Client: The target is a DUF971 family protein from Ilumatobacter, possibly just one domain of it: MSAGDVVGIEVERDSHMAVTFDDDVTVRYGVGELRLACPCATCVGRRNAGESVSPAVERGELVSITDAALAGAFGINLDWSDGHRTGIYAWTYLREAFDTGRLGTAA

The starting binder is this nanobody, numbered sequentially along the chain: QVQLVESGGGLVQAGGSLRLSCAASGFISSNGIMAWYRQAPGKEREWVAAIRLGSGITRYADSVKGRFTISRDNAKNTVYLQMNSLKPEDTAVYYCNVFNNDYGGLAEGYWGQGTQVTVSA

Predicted starting complex, target first:
Amino acid sequence: MSAGDVVGIEVERDSHMAVTFDDDVTVRYGVGELRLACPCATCVGRRNAGESVSPAVERGELVSITDAALAGAFGINLDWSDGHRTGIYAWTYLREAFDTGRLGTAA
Amino acid sequence: QVQLVESGGGLVQAGGSLRLSCAASGFISSNGIMAWYRQAPGKEREWVAAIRLGSGITRYADSVKGRFTISRDNAKNTVYLQMNSLKPEDTAVYYCNVFNNDYGGLAEGYWGQGTQVTVSA
């Protein structure tokens, strides 16, 4: 089982979220990549349909994290400056994305 | 809303000990994370240690394992960092951070003002 719990969260709202997992690995997730990888049903549906999840991010425009709250023990809910607020990012989702090279960089 | 106050920093010789405190005012969920970070001059802030408030599980950065202990006072809304066998490279401002389950709070969680730790050779 990959590490599934988180012991540190550092949000730089205009830049990244850094997550420290319970195996002491810290990953930085850029705000743009996080917004495009939003796991909510709406964003999944758009990606599956070949539609843009966030045209502004795809044009290189800044998106910011405007609020963040723990979702139970298993993840974090992020609100975005574009008004999107339905994404709950499970820690396992974030870790698997890092482990497979899809999201995040080692800090 | 949560406010955090760190205390216990100071000047100490290498090999010495200090105990930092992080006193929280306000409600912190049983699922909350309280963590210590530090920032040396000219460096990025780095994670040091954390405790999950519900389970009491603790974790440490490799650089401090065996030397630092994070603990909490169940009767108080306070977390401690016991720092033993201090080295000059532990010199930094130490910050307490809390991530909570309250919505409409700060995107960055709650941070204290920091407390300076200086370890002389």
């Amino acid at each position: 089982m990959s590490a599934g719990d988180v012991v540190g969260i550092e949000v730089e709202r205009d830049s990244h979220m850094a997550v420290t997992f319970d195996d002491d690995v810290t990953v930085r997730y850029g705000v743009g990549e996080l917004r495009l990888a939003c796991p909510c049903a709406t964003c999944v549906g758009r990606r599956n349909a070949g539609e843009s999840v966030s045209p502004a991010v795809e044009r290189g425009e800044l998106v910011s994290i405007t609020d963040a709250a723990l979702a139970g023990a298993f993840g974090i809910n992020l609100d975005w400056s574009d008004g999107h607020r339905t994404g709950i990012y499970a820690w396992t989702y974030l870790r698997e994305a890092f482990d497979t090279g899809r999201l995040g960089t080692a800090a | 809303q949560v406010q955090l106050v760190e205390s216990g920093g100071g000047l100490v010789q290498a090999g010495g000990s200090l105990r930092l405190s992080c006193a929280a005012s306000g409600f912190i969920s049983s699922n909350g994370i309280m963590a210590w970070y530090r920032q040396a001059p000219g460096k990025e802030r780095e994670w040091v240690a954390a405790i999950r408030l519900g389970s009491g599980i603790t974790r440490y950065a490799d650089s401090v394992k065996g030397r630092f202990t994070i603990s909490r006072d169940n009767a108080k809304n306070t977390v401690y960092l016991q720092m033993n066998s201090l080295k000059p490279e532990d010199t930094a401002v130490y910050y307490c951070n809390v991530f909570n389950n309250d919505y409409g709070g700060l995107a960055e969680g709650y941070w204290g003002q920091g407390t300076q730790v200086t370890v002389s050779a």

Consultant: All structures and binding changes here are computed predictions, not measurements.

Client: Does leucine in place of the binder's Phe99 reduce its affinity for the target?

Consultant: Yes, the predicted affinity falls sharply. Phe99, in CDR3, rests against the target's Ile9, Ala68 and Ile76, and with leucine no reliable bound structure emerges. Leucine is hydrophobic too, so I infer that this patch needs the breadth of the ring. The starting sequence remains the working design.

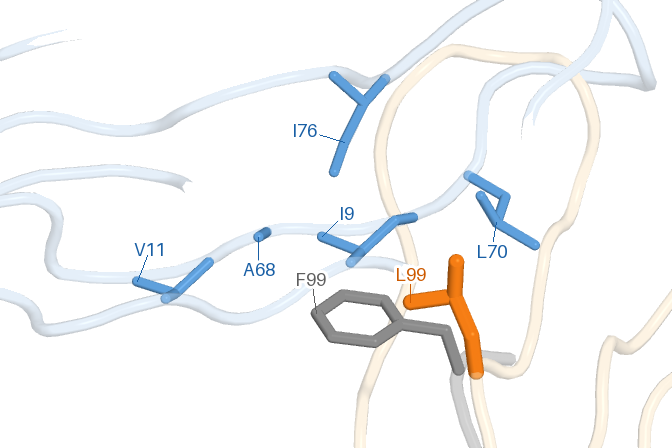
Leucine in place of binder Phe99, overlaid on the earlier pose near target Ile9, Ala68 and Ile76, with the old side chain gray, the new one orange and target residues blue. In every panel, a dashed line is a polar contact in that particular model; the description keeps to bonds found in a majority of the models.

Client: Is the mutant with arginine in place of Asn101 a downgrade from the working design?

Consultant: Yes, a predicted downgrade. This CDR3 asparagine lies against the target's Leu70, while the mutant's placement is uncertain. A long, charged side chain is plausibly a poor neighbor for that leucine.

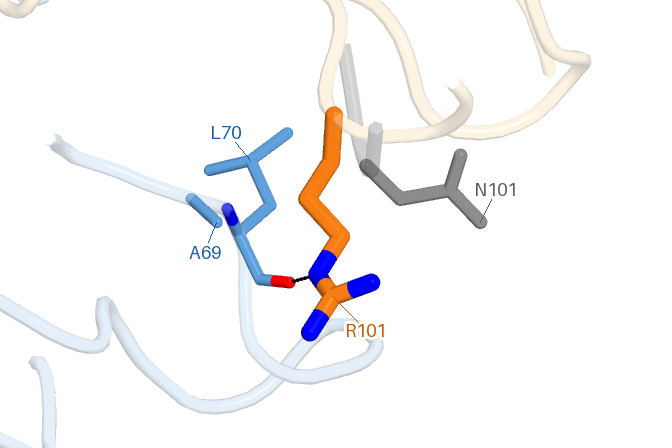
Arginine in place of binder Asn101, with target Ala69 and Leu70.

Client: Should I expect glutamine in place of Gly109 to leave binding intact, or change it?

Consultant: Expect a change for the worse. Gly109, in CDR3, has no consistent contact with the target, so contacts don't explain why the mutant finds no clear binding position. The loop may need glycine's small size or backbone freedom.

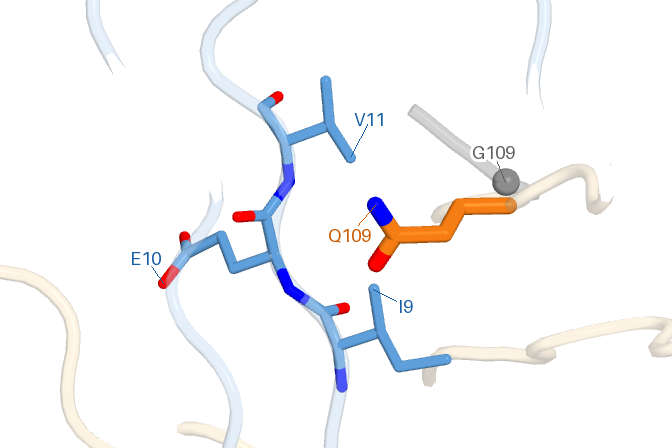
Glutamine in place of binder Gly109, overlaid on the earlier pose near target Ile9, Glu10 and Val11.

Client: Is glutamate in place of Tyr103, with valine in place of Ala107, a gain or a loss?

Consultant: Neither; the prediction is a wash. Both sit in CDR3. Tyr103 touches the target's Ala69 and hydrogen-bonds to its Asn77 and Asp79, and glutamate keeps none of this. Valine, however, retains alanine's contacts with the target's Ile65 and Asp67 and adds Arg13, Thr66 and Ala68. Elsewhere, binder Asn101 gains a hydrogen bond to the target's backbone while Tyr37 and Asn100 lose theirs. The effects may cancel, and neither substitution is kept.

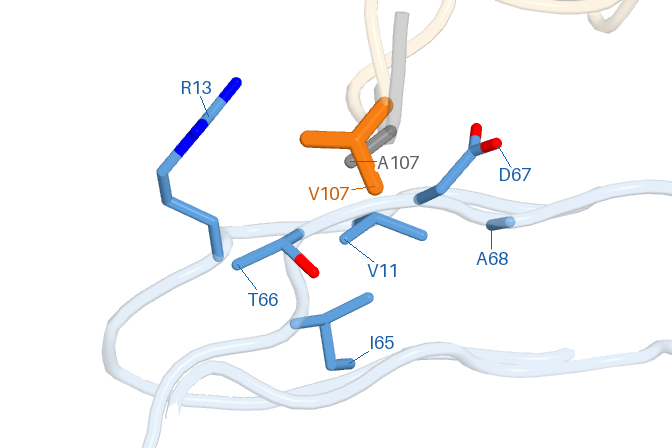
Valine in place of binder Ala107, with target Arg13, Ile65, Thr66, Asp67 and Ala68.

Client: Does isoleucine in place of Phe99, with methionine in place of Tyr103, reduce affinity?

Consultant: Yes, greatly, in the prediction, and no dependable complex forms. CDR3 gives up the ring against the target's Ile9 and Ile76, along with the hydroxyl that can bond to its Asn77 and Asp79. The leucine mutant makes me suspect position 99, but this pair cannot separate the two.

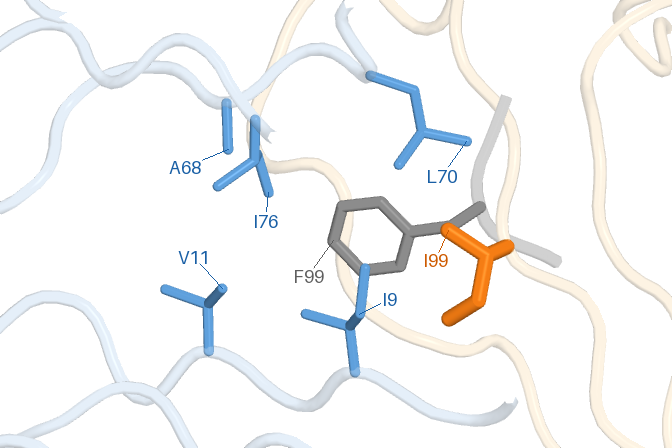
Isoleucine in place of binder Phe99, with target Ile9, Ala68 and Ile76.

Client: Should tyrosine in place of Asn97 count as a downgrade?

Consultant: Yes, modelled binding is weaker. Asn97, at the base of CDR3, only grazes the target's Ile9. A ring might seem a way to extend that contact, but the mutant has no settled position on the target, perhaps because there is too little room.

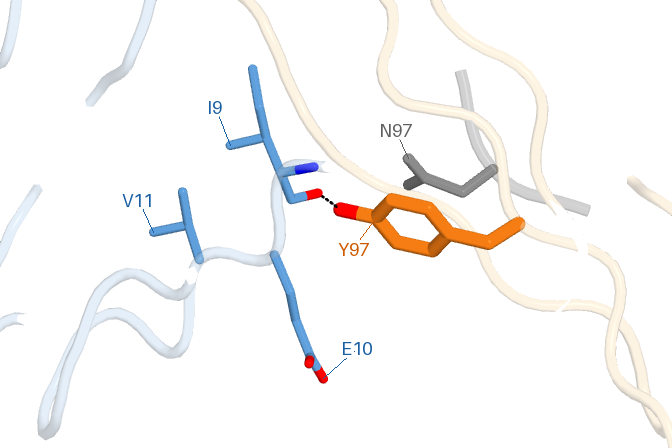
Tyrosine in place of binder Asn97, with target Ile9, Glu10 and Val11.

Client: Will phenylalanine in place of Asn97, with valine in place of Asn101, change binding?

Consultant: Yes, much for the worse, as computed. The asparagines border the target's Ile9 and Leu70 respectively, yet hydrophobic replacements yield no credible complex. Either could be responsible; a hydrophobic neighbor is apparently not reason enough to remove a polar side chain.

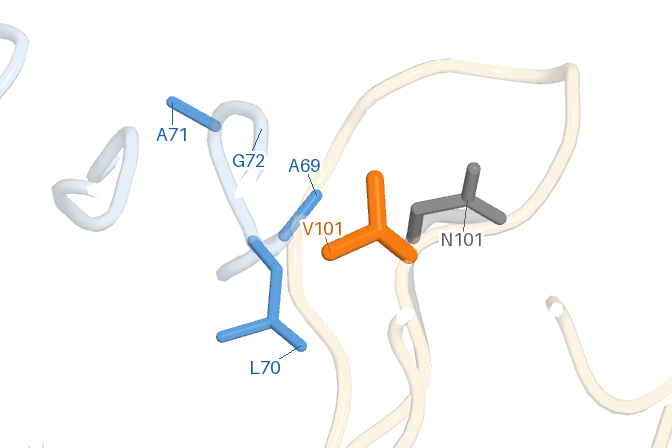
Valine in place of binder Asn101, overlaid on the earlier pose near target Ala69, Leu70 and Gly72.

Client: In your view, is serine in place of Asn100 a gain or a loss?

Consultant: A predicted gain. Asn100, in CDR3, shares a backbone hydrogen bond with the target's Leu70, which serine merely brushes. But Asn31 in the binder's CDR1 now touches Leu70 and bonds to the backbone of target Gly72, and binder Arg59 forms a salt bridge with target Asp22. Some contacts go, including binder Arg52's salt bridge to target Asp5. I infer that the smaller residue lets the loops settle differently. Ser100 joins the working design.

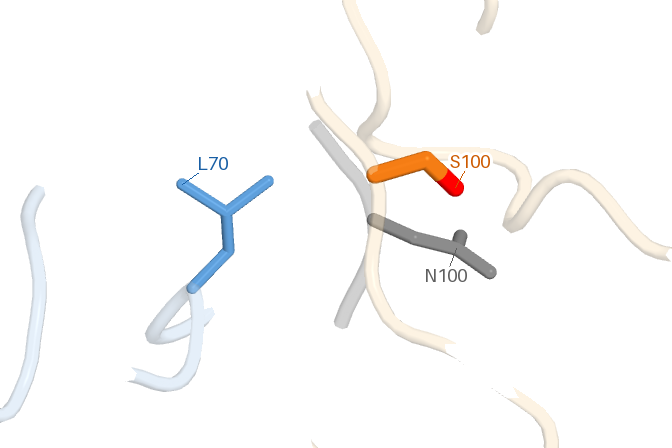
Serine in place of binder Asn100, with target Leu70.

Client: Does glutamine in place of Arg59 reduce affinity?

Consultant: Yes, the predicted drop is large. Arg59, in CDR2, lies across the target's Val7 and Asp22 and pairs with the latter's charge. With glutamine the binding arrangement is unresolved. It offers less surface as well as no charge, so charge need not be the cause.

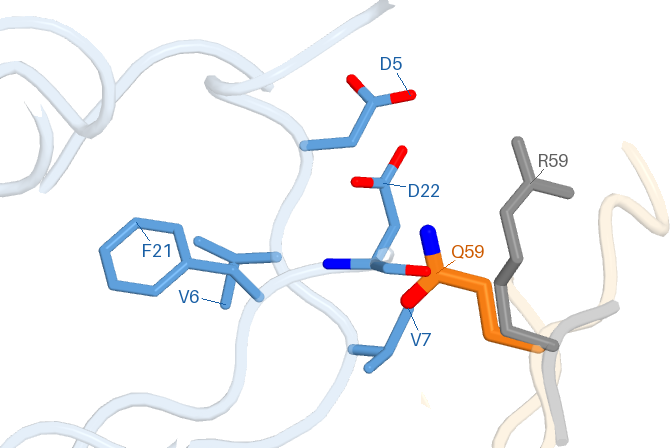
Glutamine in place of binder Arg59, overlaid on the earlier pose near target Val7 and Asp22.

Client: Is arginine in place of Ala107 a downgrade?

Consultant: Yes, according to the prediction. In the working design, Ala107 now nestles against the target's Ala68 and Ala69, with a backbone-to-backbone hydrogen bond to Ala68. Arginine gives no trustworthy structure, possibly because its bulk prevents so close an approach.

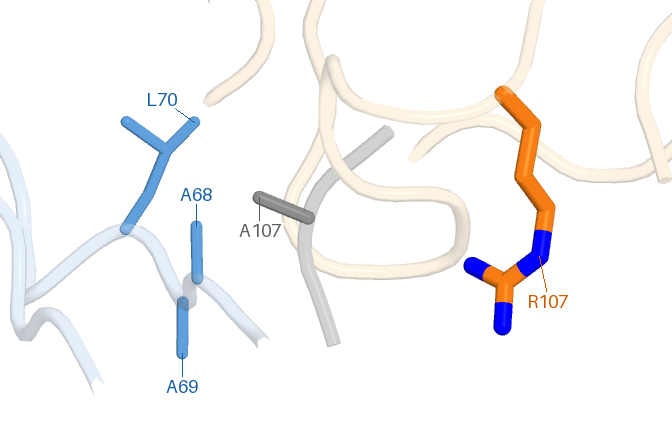
Arginine in place of binder Ala107, overlaid on the earlier pose near target Ala68 and Ala69.

Client: Would aspartate in place of Asn31, with tyrosine in place of Ala35, leave binding intact?

Consultant: No, expected binding is far weaker, with no clear placement. In CDR1, Asn31 contacts the target's Leu70 and bonds to its Gly72 backbone, while Ala35 just reaches its Val7. Aspartate lacks asparagine's side-chain hydrogen-bond donor, and tyrosine may crowd Val7, but their effects can't be told apart.

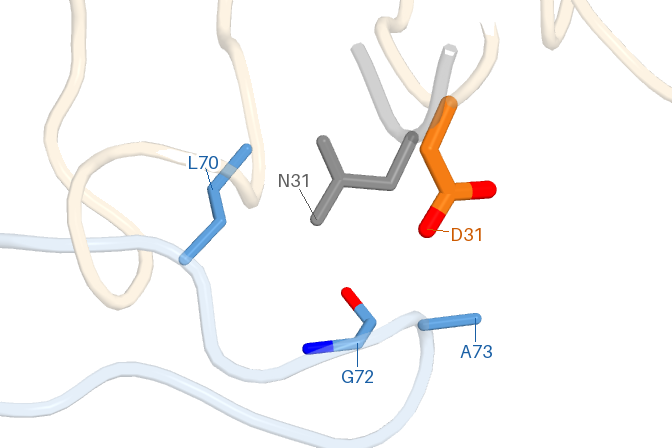
Aspartate in place of binder Asn31, overlaid on the earlier pose near target Leu70 and Gly72.

Client: Is tyrosine in place of Asn101, with glutamine in place of Leu106, a gain or a loss?

Consultant: A heavy predicted loss. Asn101 now hydrogen-bonds to the backbone of the target's Leu70, and Leu106, also in CDR3, leans on its Asp67. Neither replacement can be placed with confidence. Since arginine at 101 also fares poorly, I suspect the tyrosine, though glutamine may contribute.

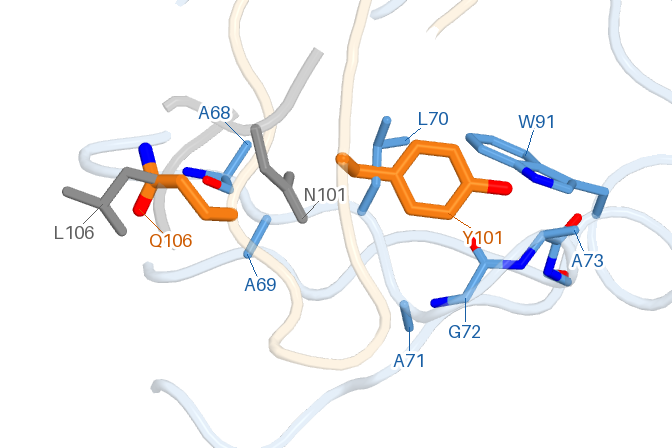
Tyrosine in place of binder Asn101 and glutamine in place of Leu106, overlaid on the earlier pose near target Ala68, Ala69 and Leu70.

Client: Does asparagine in place of Arg59 reduce affinity?

Consultant: Yes, steeply, as modelled, and again without a definite bound structure. Asparagine is shorter even than glutamine, which suggests that a modest polar side chain cannot cover the target's Val7 and Asp22 as arginine does.

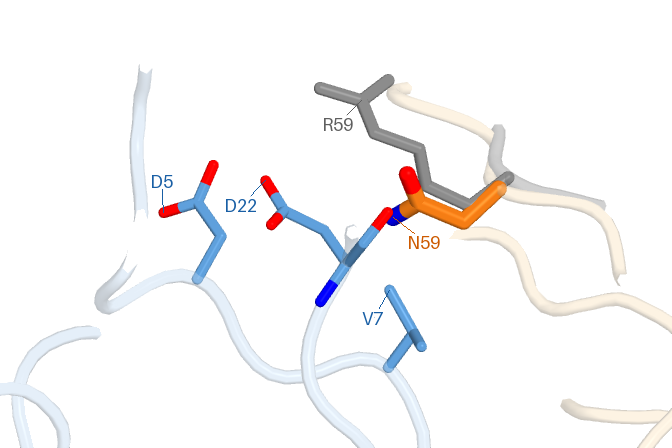
Asparagine in place of binder Arg59, overlaid on the earlier pose near target Val7 and Asp22.

Client: Should I consider methionine in place of Asn97 a downgrade?

Consultant: Yes, a severe one in the prediction. The light touch on the target's Ile9 gives way to an uncertain complex. Methionine is flexible, so ring rigidity isn't the whole problem. Every replacement so far is larger and less polar than asparagine, and either property could matter.

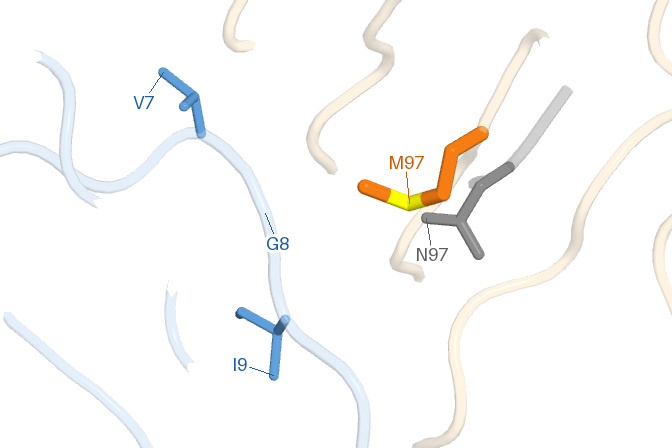
Methionine in place of binder Asn97, with target Val7, Gly8 and Ile9.

Client: Should I expect histidine in place of Leu106 to change binding?

Consultant: Yes, expect a change for the better. Leucine only rests against the target's Asp67, whereas histidine keeps that contact and adds a hydrogen bond. Giving the carboxylate a polar partner plausibly explains the gain. His106 joins Ser100 in the working design.

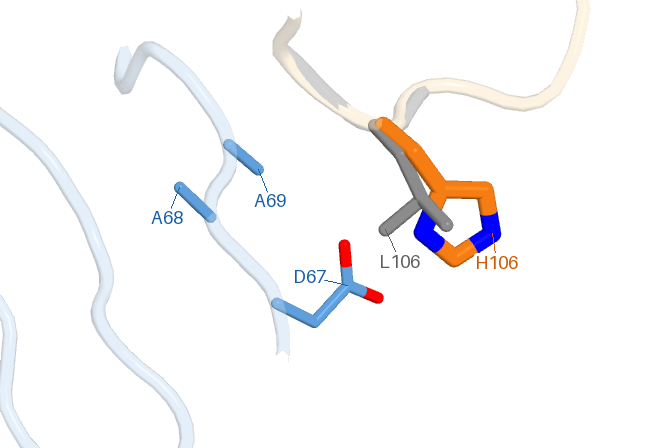
Histidine in place of binder Leu106, with target Asp67, Ala68 and Ala69.

Client: Is methionine in place of Phe99, with tyrosine in place of Gly105, a gain or a loss?

Consultant: A large predicted loss, with no convincing complex. Phe99 here covers the target's Ile9, Val11, Leu70 and Ile76, while Gly105, further along CDR3, skims its Ala68 and Ala69. Methionine may fill the patch poorly, and tyrosine may crowd the alanines; neither can be singled out.

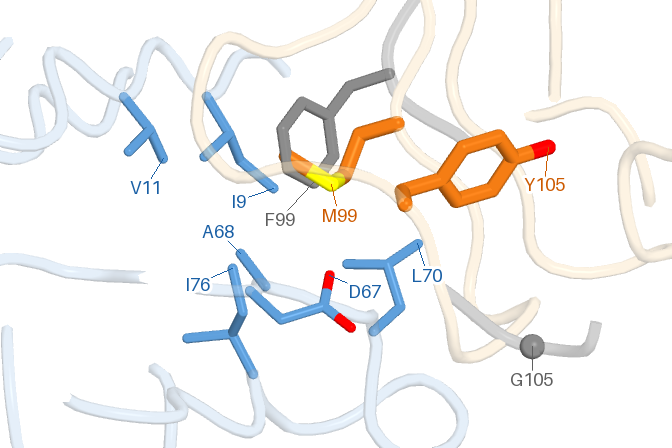
Methionine in place of binder Phe99 and tyrosine in place of Gly105, with target Ile9, Val11, Ala68, Leu70 and Ile76.

Client: Does valine in place of Ala107, on its own, reduce affinity?

Consultant: Yes, predicted affinity falls a long way, and the binder's position becomes doubtful. The earlier wash with valine came alongside Glu103, before Ser100 and His106. With alanine now backbone-bonded to the target's Ala68, I infer that a branched side chain no longer fits.

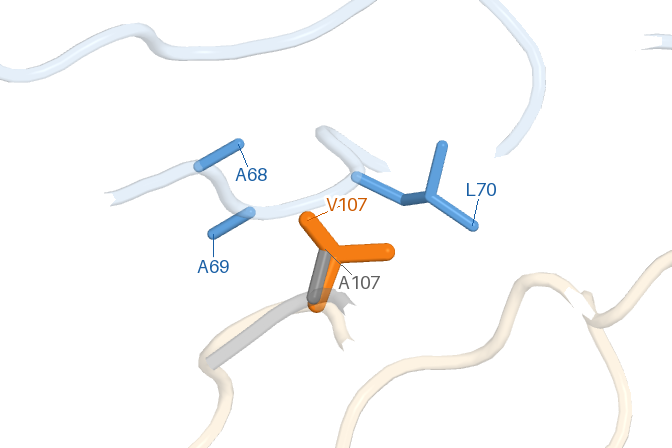
Valine in place of binder Ala107, with target Ala68, Ala69 and Leu70.

Client: Is isoleucine in place of Ala50 a downgrade?

Consultant: Yes, a major predicted downgrade. Both residues touch the target's Val7 from CDR2, but in the mutant the binder's Ile33 loses contact with target Val6, Val7 and Ile9. The extra bulk probably props the surfaces apart. New contacts, from binder Arg59 to target Asp5 and binder Asn101 to target Ala69, don't compensate.

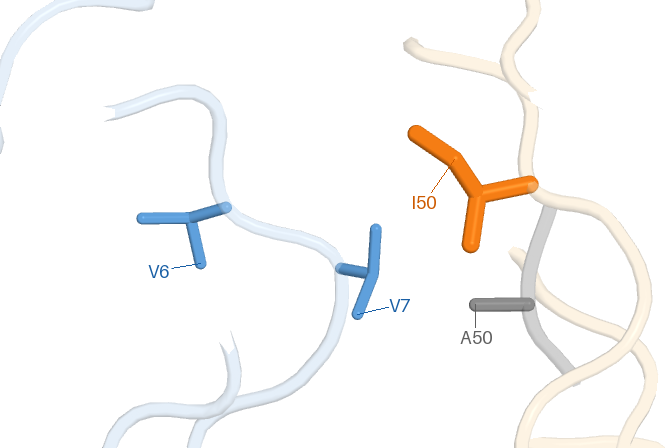
Isoleucine in place of binder Ala50, with target Val6 and Val7.

Client: Will lysine in place of Arg52, with phenylalanine in place of Arg59, leave binding intact or change it?

Consultant: Change it for the better, in the prediction. In CDR2, lysine keeps arginine's hydrogen bond to the backbone of the target's Val6 and adds a salt bridge to its Asp5. Phenylalanine preserves the contacts with target Val7 and Asp22, suggesting that breadth matters more than charge at 59. Both are kept, and the credit belongs to the pair.

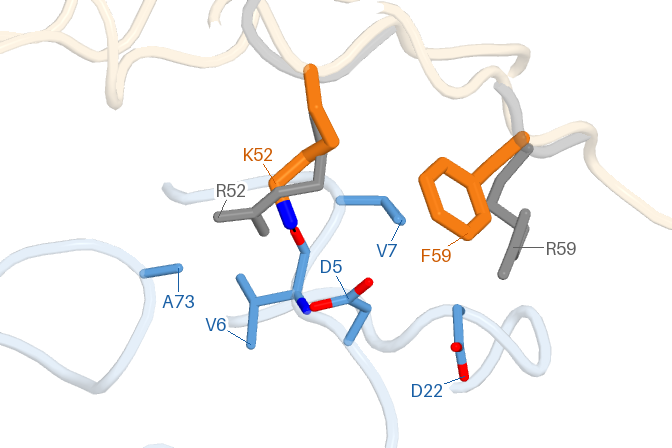
Lysine in place of binder Arg52 and phenylalanine in place of Arg59, with target Asp5, Val6, Val7 and Asp22.

Client: Which design comes out best overall?

Consultant: The one with Lys52, Phe59, Ser100 and His106, predicted to bind far better than the start, with moderate confidence in its interface: QVQLVESGGGLVQAGGSLRLSCAASGFISSNGIMAWYRQAPGKEREWVAAIKLGSGITFYADSVKGRFTISRDNAKNTVYLQMNSLKPEDTAVYYCNVFSNDYGGHAEGYWGQGTQVTVSA

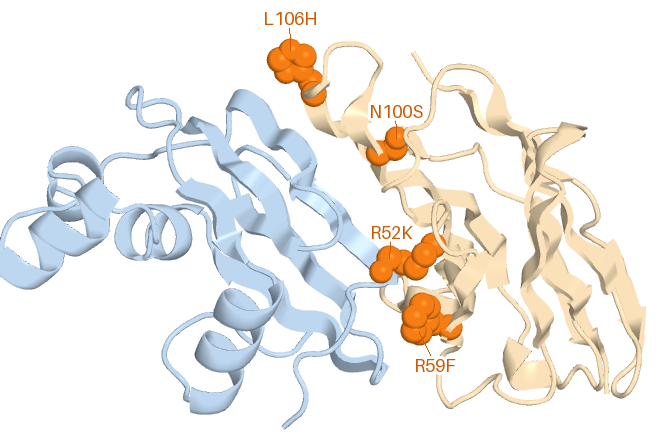
The whole final complex, with the target pale blue, the binder pale orange and side chains that differ from the start as orange spheres.

Client: What does this target want from a binder?

Consultant: The predictions favor hydrophobic cover in two places. The binder's Phe99 spans the target's Ile9, Val11, Leu70 and Ile76, while its Ile33, Trp47, small Ala50 and broad Phe59 surround target Val7.

Around these, they favor matched polar partners. Binder Lys52 meets target Asp5, His106 meets Asp67 and Glu108 meets Arg13, and binder Asn31 and Asn101 bond to the target's backbone at Gly72 and Leu70. The framework's Glu44 and Arg45 pair with target Arg28 and Glu10, though no substitution tests them.

They also favor compact binder residues: serine at 100, alanine at 107, glycine at 109 and asparagine at 97. They disfavor losing the ring at 99, replacing Asn101, shorter polar side chains at 59, and added bulk at 50, 97 or, in the final arrangement, 107.